# Designing a minibinder against a RatA family toxin

The target is a type II toxin-antitoxin system RatA family toxin from Rhodospirillales.

Target sequence, possibly one domain of the protein: MTTHRETRFVLVPTEHLFDLVNDVERYPSYLSLWRSAHVYEREESGYYTDQEIGLGPIRESFRTHTIFERPSSIDVTSIDPLFKRFHIRWDFTTVRSGTRVVIALTWAVHSRLLQHAIDAALPMTTKRMVVAFEEEARRLRPRSVGSQASPAEKS

Starting binder: DDDDDERSFRRFIRVLERILEEARRRGNKRLAAALEEIIDYLRRRSVGELDAFDLIVLVIIIAKRA

Here is the predicted structure of the unmutated complex.
Amino acid sequence: MTTHRETRFVLVPTEHLFDLVNDVERYPSYLSLWRSAHVYEREESGYYTDQEIGLGPIRESFRTHTIFERPSSIDVTSIDPLFKRFHIRWDFTTVRSGTRVVIALTWAVHSRLLQHAIDAALPMTTKRMVVAFEEEARRLRPRSVGSQASPAEKS
Amino acid sequence: DDDDDERSFRRFIRVLERILEEARRRGNKRLAAALEEIIDYLRRRSVGELDAFDLIVLVIIIAKRA
Repeated sequence: MTTHRETRFVLVPTEHLFDLVNDVERYPSYLSLWRSAHVYEREESGYYTDQEIGLGPIRESFRTHTIFERPSSIDVTSIDPLFKRFHIRWDFTTVRSGTRVVIALTWAVHSRLLQHAIDAALPMTTKRMVVAFEEEARRLRPRSVGSQASPAEKS
Repeated sequence: DDDDDERSFRRFIRVLERILEEARRRGNKRLAAALEEIIDYLRRRSVGELDAFDLIVLVIIIAKRA
């Protein structure tokens, strides 16, 4: 079983970043291989999802369960039988004007050879998951209000 | 850093190619067809063009057919 942990500092308010990660129904709007996401059995500190993903004509679905404490932590698991274990832990800590994000990804499957592929990609995958939400946060920023940033920042 | 990402990406593809060879040898046509689509998708893109979640999606597709 393989777990990888990454830490990144992002210049996004903690509550904003937390809410982006926790808004699974918006994932299809900016994650290219996500087709749909439906949140159900929503309670004060948790919910379930049905998510559809795809590539070209290929469609697949999977289910997750989320437990969270706003704005500091999110735990995502899946009991889908394709996984031996799937767990994402997010920790958010406010640091000055930004957020320290710690993500821990545990990702185990039954196929040994596929597990080797997962292990090869796990550090890159974990690192880039934080970047994806950081980029979306910047895209959604009110135009011009943050314009003291360089011209290379999202318009 | 970018060299590490490029190495990880190439290794990921190489392992998928091994899984494809095994799927063909075992007659798992559904898995082999999906892997052909996935490997073509990855080969058409640089590391920088991948969404961070693309690899999770692709692994789920493979695992459901393995």

All structures and outcomes here are computed predictions, and none has been checked by experiment.

## Helices 1 and 3

Q: Is F12I affinity-enhancing, affinity-reducing or affinity-neutral against the baseline, the best design so far?

A: Affinity-neutral, by prediction. In binder helix 1, F12 rests on target A117 and A121. The smaller isoleucine keeps only A121, which apparently suffices. Only improvements are carried forward, so the starting design remains the baseline.

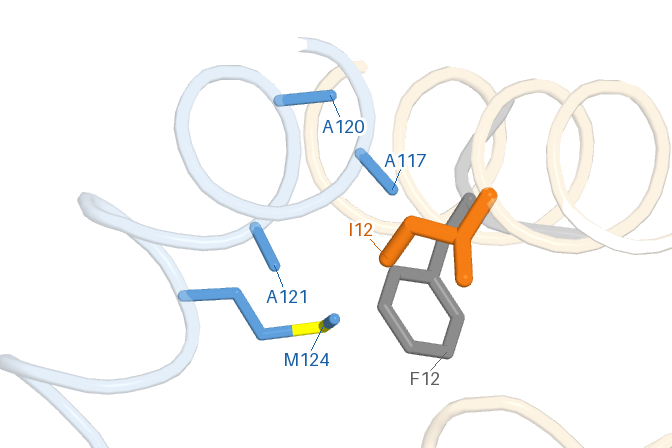
F12I near target A117 and A121, with the old side chain gray, the new one orange and target residues blue. Each close-up shows one of several predicted models, with close polar atoms joined by dashes; the description keeps to bonds found in a majority of the models.

Q: Does I62R retain less affinity than the baseline?

A: Yes, it is predicted to retain less. Both side chains reach target L114 from helix 3, but arginine brings a charge that probably suits this nonpolar neighbour poorly.

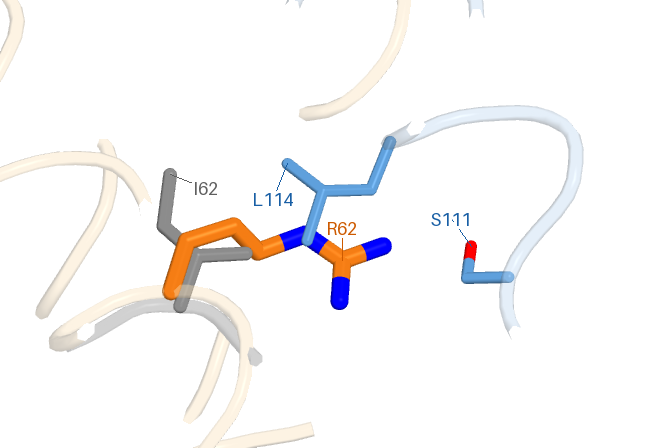
I62R beside target S111 and L114.

Q: What does V59L do to the interaction?

A: Nothing notable; the modelled interaction holds. This helix 3 position keeps target W107 and I118 while losing L114, so a somewhat larger hydrophobic group seems acceptable.

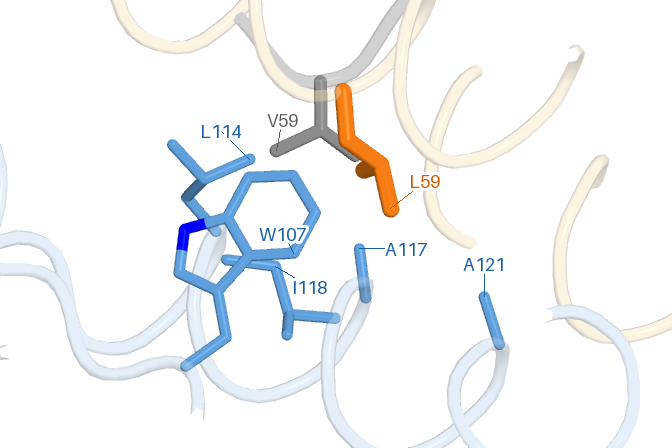
V59L among target W107, L114 and I118.

Q: How does L58K look for binding?

A: Unremarkable, with predicted binding unchanged. The helix 3 side chain trades target L33 for target L55. Lysine's hydrocarbon stem may stand in for leucine.

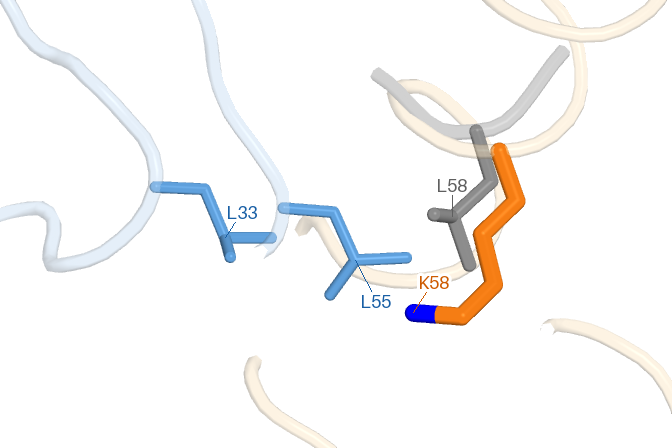
L58K with target L33 and L55.

Q: Does A52E/D54T bind more tightly than the baseline?

A: No, computed binding is essentially unchanged. Early in helix 3, binder E52 keeps target R128 and adds A132. Binder T54 stays against target L33 but loses the hydrogen bond to target S32. Binder D51 forms one instead, perhaps compensating.

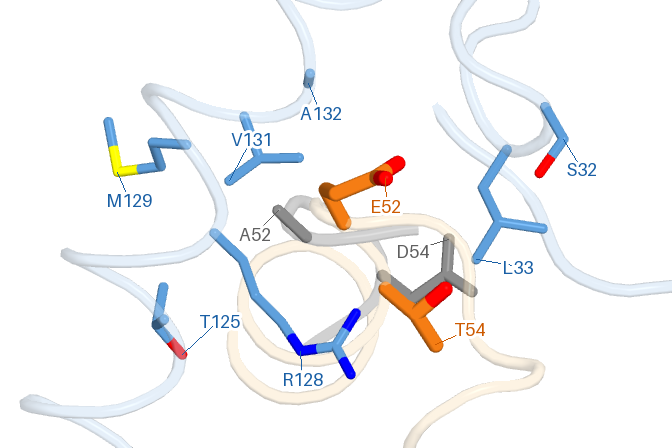
A52E/D54T near target S32, L33, R128 and A132.

## The amino terminus and the helical faces

Q: Does D1W bring about stronger binding?

A: No; predicted binding matches the baseline. The binder's first residue has no steady partner as aspartate, while tryptophan meets target M124 and R128. Contacts from a presumably mobile terminus may be worth little.

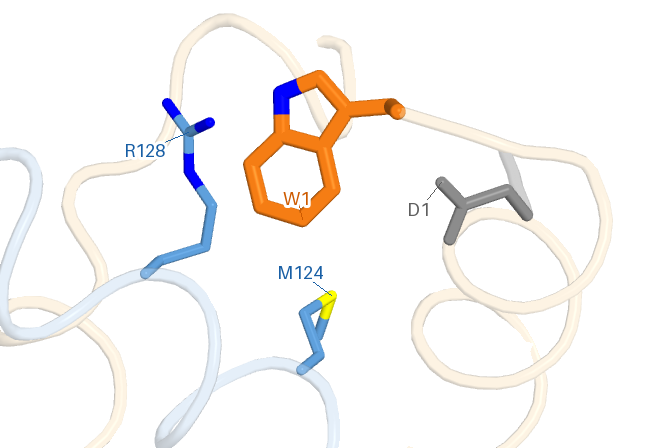
D1W near target M124 and R128, with the old binder overlaid on the new pose.

Q: Does F12W/I61W enhance affinity, reduce it or leave it alone?

A: It greatly reduces predicted affinity. Binder W12 keeps target A121, adds A120 and hydrogen-bonds to the A117 backbone. In helix 3, W61 touches target I58 and E60, as isoleucine does. Elsewhere, binder D5 loses target M124 and binder I38 loses target L55. The bulky rings may disturb the fit, but neither can be blamed alone.

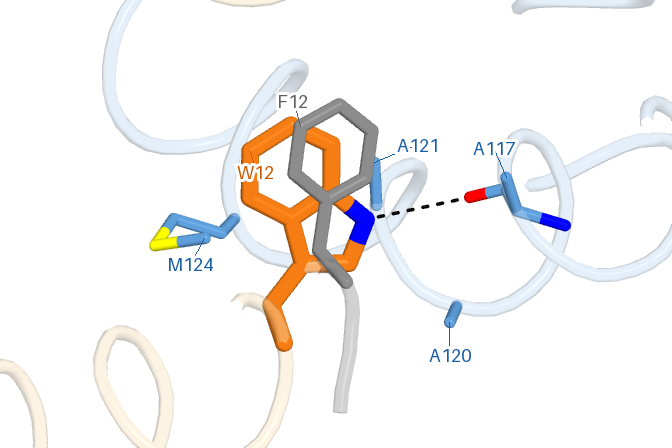
F12W with target A117, A120 and A121.

Q: Does L55H/I56F hold less affinity than the baseline?

A: No, it is expected to hold about the same. In helix 3, binder L55 only grazes the target, whereas histidine settles against target A121 and M124. Binder position 56 keeps target W107 and exchanges T125 and M129 for W34, F62 and F86. This aromatic cluster seems to accommodate another ring.

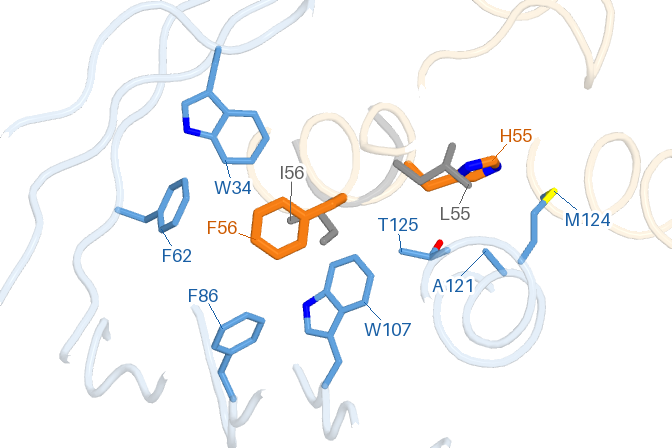
L55H/I56F among target W34, F62, F86, W107 and M124.

Q: What does I61M do to the interaction?

A: It tightens the predicted interaction and enters the baseline. Methionine keeps target I58 and E60 and also reaches target I53, G54 and L55. Its flexible, unbranched chain probably follows these strands more closely than isoleucine or the tryptophan tried earlier. Binder A34 also gains target I58.

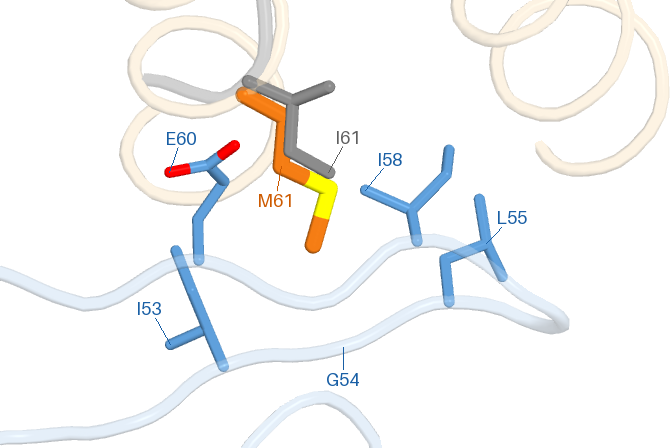
I61M against target I53, G54, L55, I58 and E60.

## Helix 2, its neighbours and the loop

Q: How does I19L/R65E look for binding?

A: Poor; modelled binding deteriorates. In helix 1, leucine preserves isoleucine's contacts with target L113 and L114. At the end of helix 3, a salt bridge to target E60 gives way to two neighbouring negative charges. Repulsion is the likelier cause, though neither substitution is tested alone.

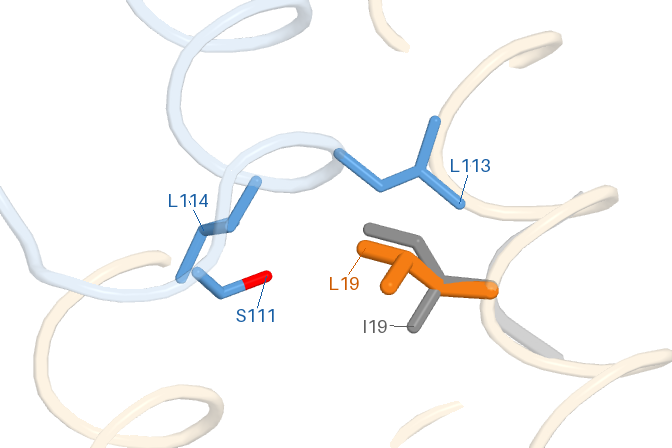
I19L beside target L113 and L114.

Q: Does E37T bind more tightly than the baseline?

A: No, predicted binding is much the same. This helix 2 position keeps target I58 and swaps target P57 for L55. Its charge appears unnecessary among these nonpolar partners.

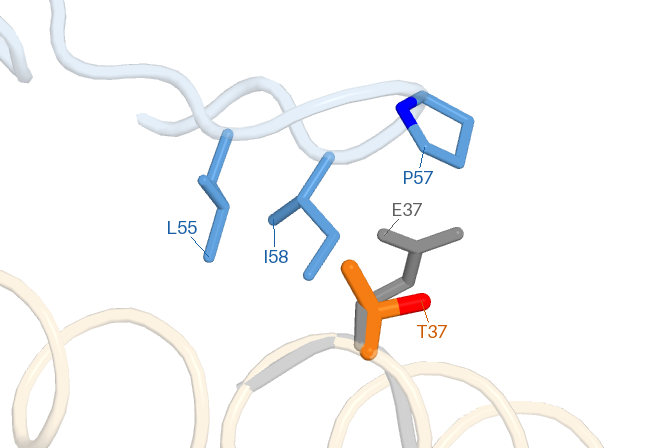
E37T with target L55, P57 and I58.

Q: Does I56Y/R65N produce stronger binding?

A: No, computed binding weakens sharply. Binder Y56 keeps target F86 and W107 and trades T125 for W34, while binder N65 replaces the salt bridge to target E60 with a hydrogen bond. Since phenylalanine is tolerated at 56 alongside L55H, burying tyrosine's hydroxyl may be costly. So may losing the charge pair; this step cannot separate them.

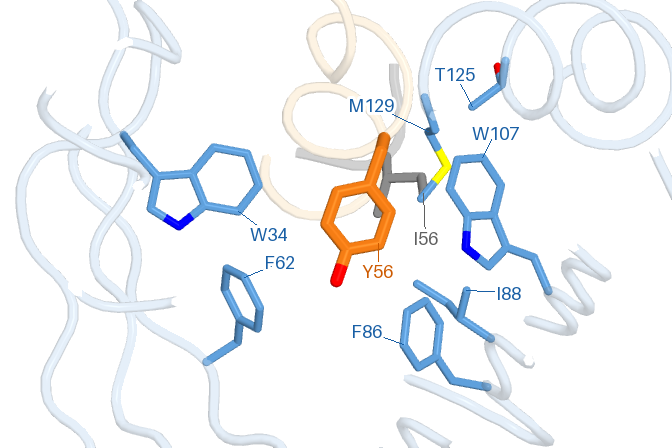
I56Y among target W34, F86, W107 and T125.

Q: How would you categorise G48Q?

A: As affinity-neutral in the prediction. In the loop before helix 3, glycine and glutamine alike only brush target R128, so the added side chain finds little to grip.

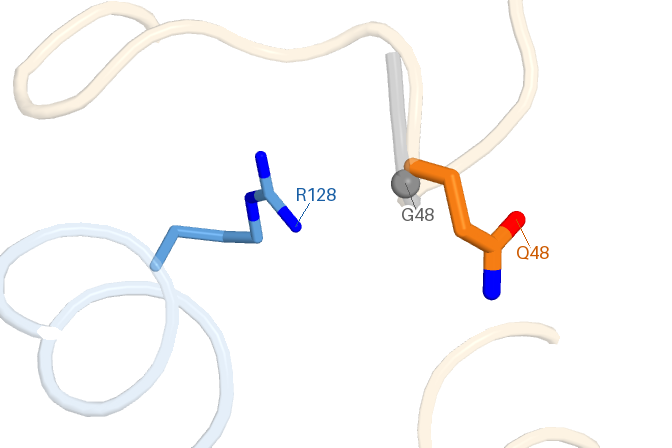
G48Q near target R128.

## Along helices 1 and 3

Q: Does I62V retain less affinity than the baseline?

A: No, predicted affinity stays about level. Valine, like isoleucine, lies against target L114. Taken with I62R, this suggests that nonpolar character matters more here than exact size.

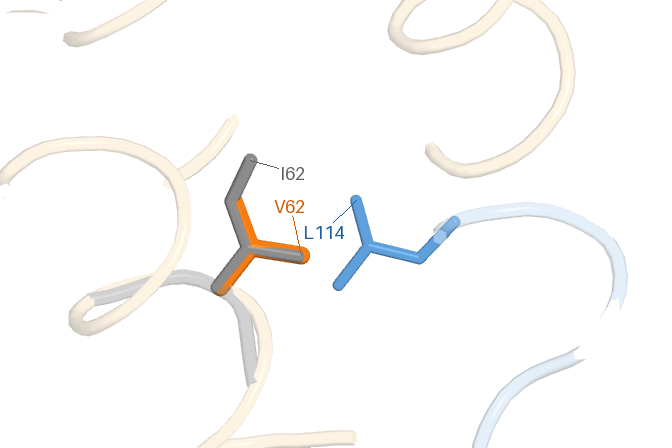
I62V beside target L114.

Q: What does F9L/V15L do to the interaction?

A: It tightens the modelled interaction, and both helix 1 substitutions join the baseline. Binder position 9 still meets target M124, while position 15 keeps target H116 and A117 but loses L113. Leucine favours helices more than valine does, which could help, but the contacts do not explain the gain or show which substitution supplies it.

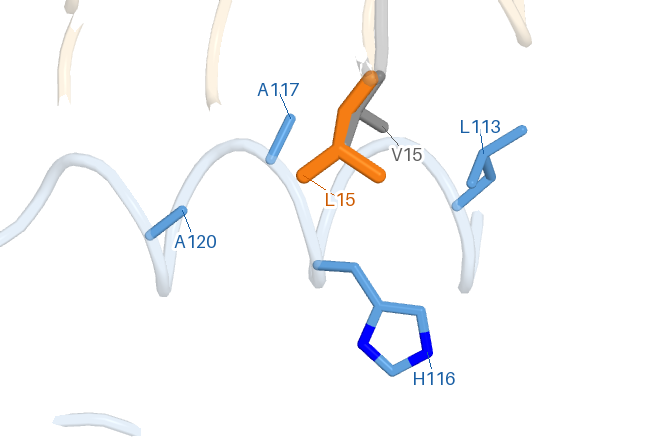
V15L near target L113, H116 and A117.

Q: How does V59A look for binding?

A: Poor; predicted binding declines. Alanine keeps target W107 and I118 but loses L114. Leucine loses that contact too without penalty, so the likelier problem is that alanine underfills this hydrophobic space.

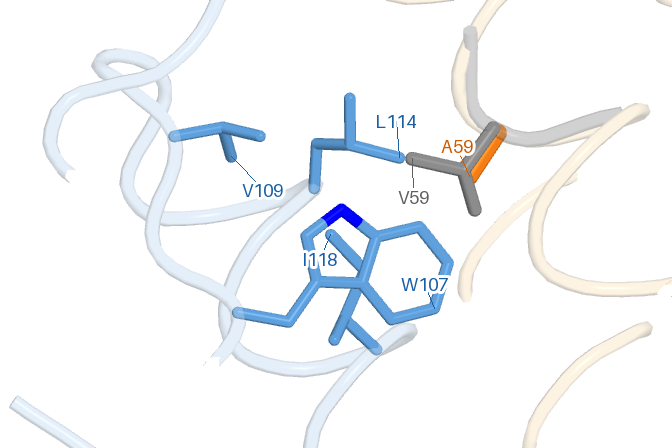
V59A among target W107, L114 and I118.

Q: Does F53N bind more tightly than the baseline?

A: Yes, it is predicted to bind more tightly, and it is kept. In helix 3, phenylalanine contacts target Y27, L31, W34, M129 and F133. Asparagine lies against target W34 and hydrogen-bonds to the M129 backbone. Binder D2 and D5 gain salt bridges to target R128, while binder L50 and D51 lose hydrogen bonds. The new polar contacts may outweigh the losses, though the cause is uncertain.

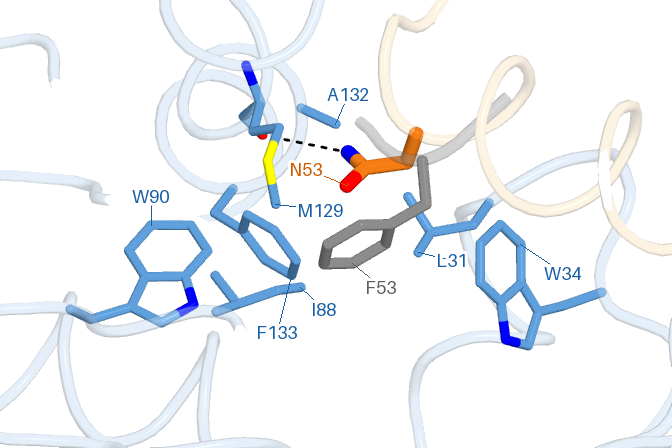
F53N with target L31, W34, M129 and F133.

Q: Does L16M bring about stronger binding?

A: No; expected binding matches the baseline. In helix 1, leucine skims target A117, and methionine only skims target L114 and A117. The position seems peripheral.

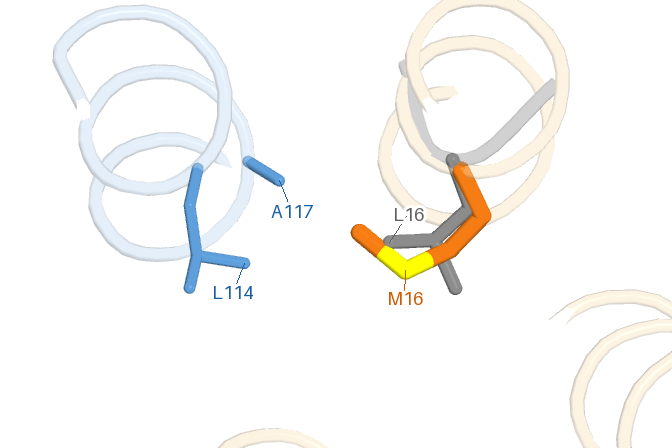
L16M near target L114 and A117.

Q: Is D2S affinity-enhancing, affinity-reducing or affinity-neutral?

A: Affinity-neutral, as computed. At the start of helix 1, serine gives up aspartate's salt bridge and scarcely reaches target R128. That bridge alone is therefore unlikely to explain the gain from F53N.

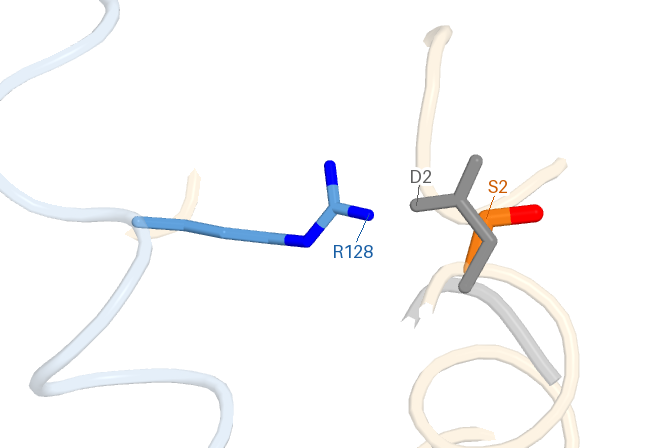
D2S near target R128.

## The whole interface

The best design carries F9L/V15L/F53N/I61M and is predicted to bind far better than the starting binder.

Final sequence: DDDDDERSLRRFIRLLERILEEARRRGNKRLAAALEEIIDYLRRRSVGELDANDLIVLVIMIAKRA

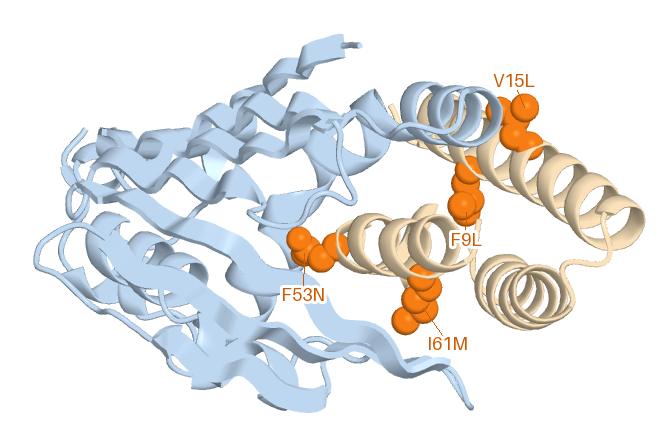
The final complex, with the target pale blue, the binder pale orange and the side chains changed by F9L/V15L/F53N/I61M as orange spheres.

The predictions favour a largely hydrophobic face on binder helix 3. Position 61 does best with flexible methionine against target I53 to I58. Binder I56, with the unvaried V57 and I60, meets the target's aromatic cluster. Position 59 suits valine or leucine, and 62 suits isoleucine or valine. Position 53 is the exception, preferring asparagine, which hydrogen-bonds to the target backbone, over phenylalanine.

On binder helix 1, the predictions favour leucines at 9 and 15, tested together, against the target helix bearing H116, A117 and M124. Position 12 accepts phenylalanine or isoleucine. Charge pairs flank the nonpolar contacts: binder D5 with target K127 and R128, and binder K64 and R65 with target E60.

The predictions argue against arginine at binder position 62 and alanine at 59. On the less certain evidence of paired substitutions, they also discourage tryptophans at 12 and 61, tyrosine at 56, and removing or reversing the positive charge at 65.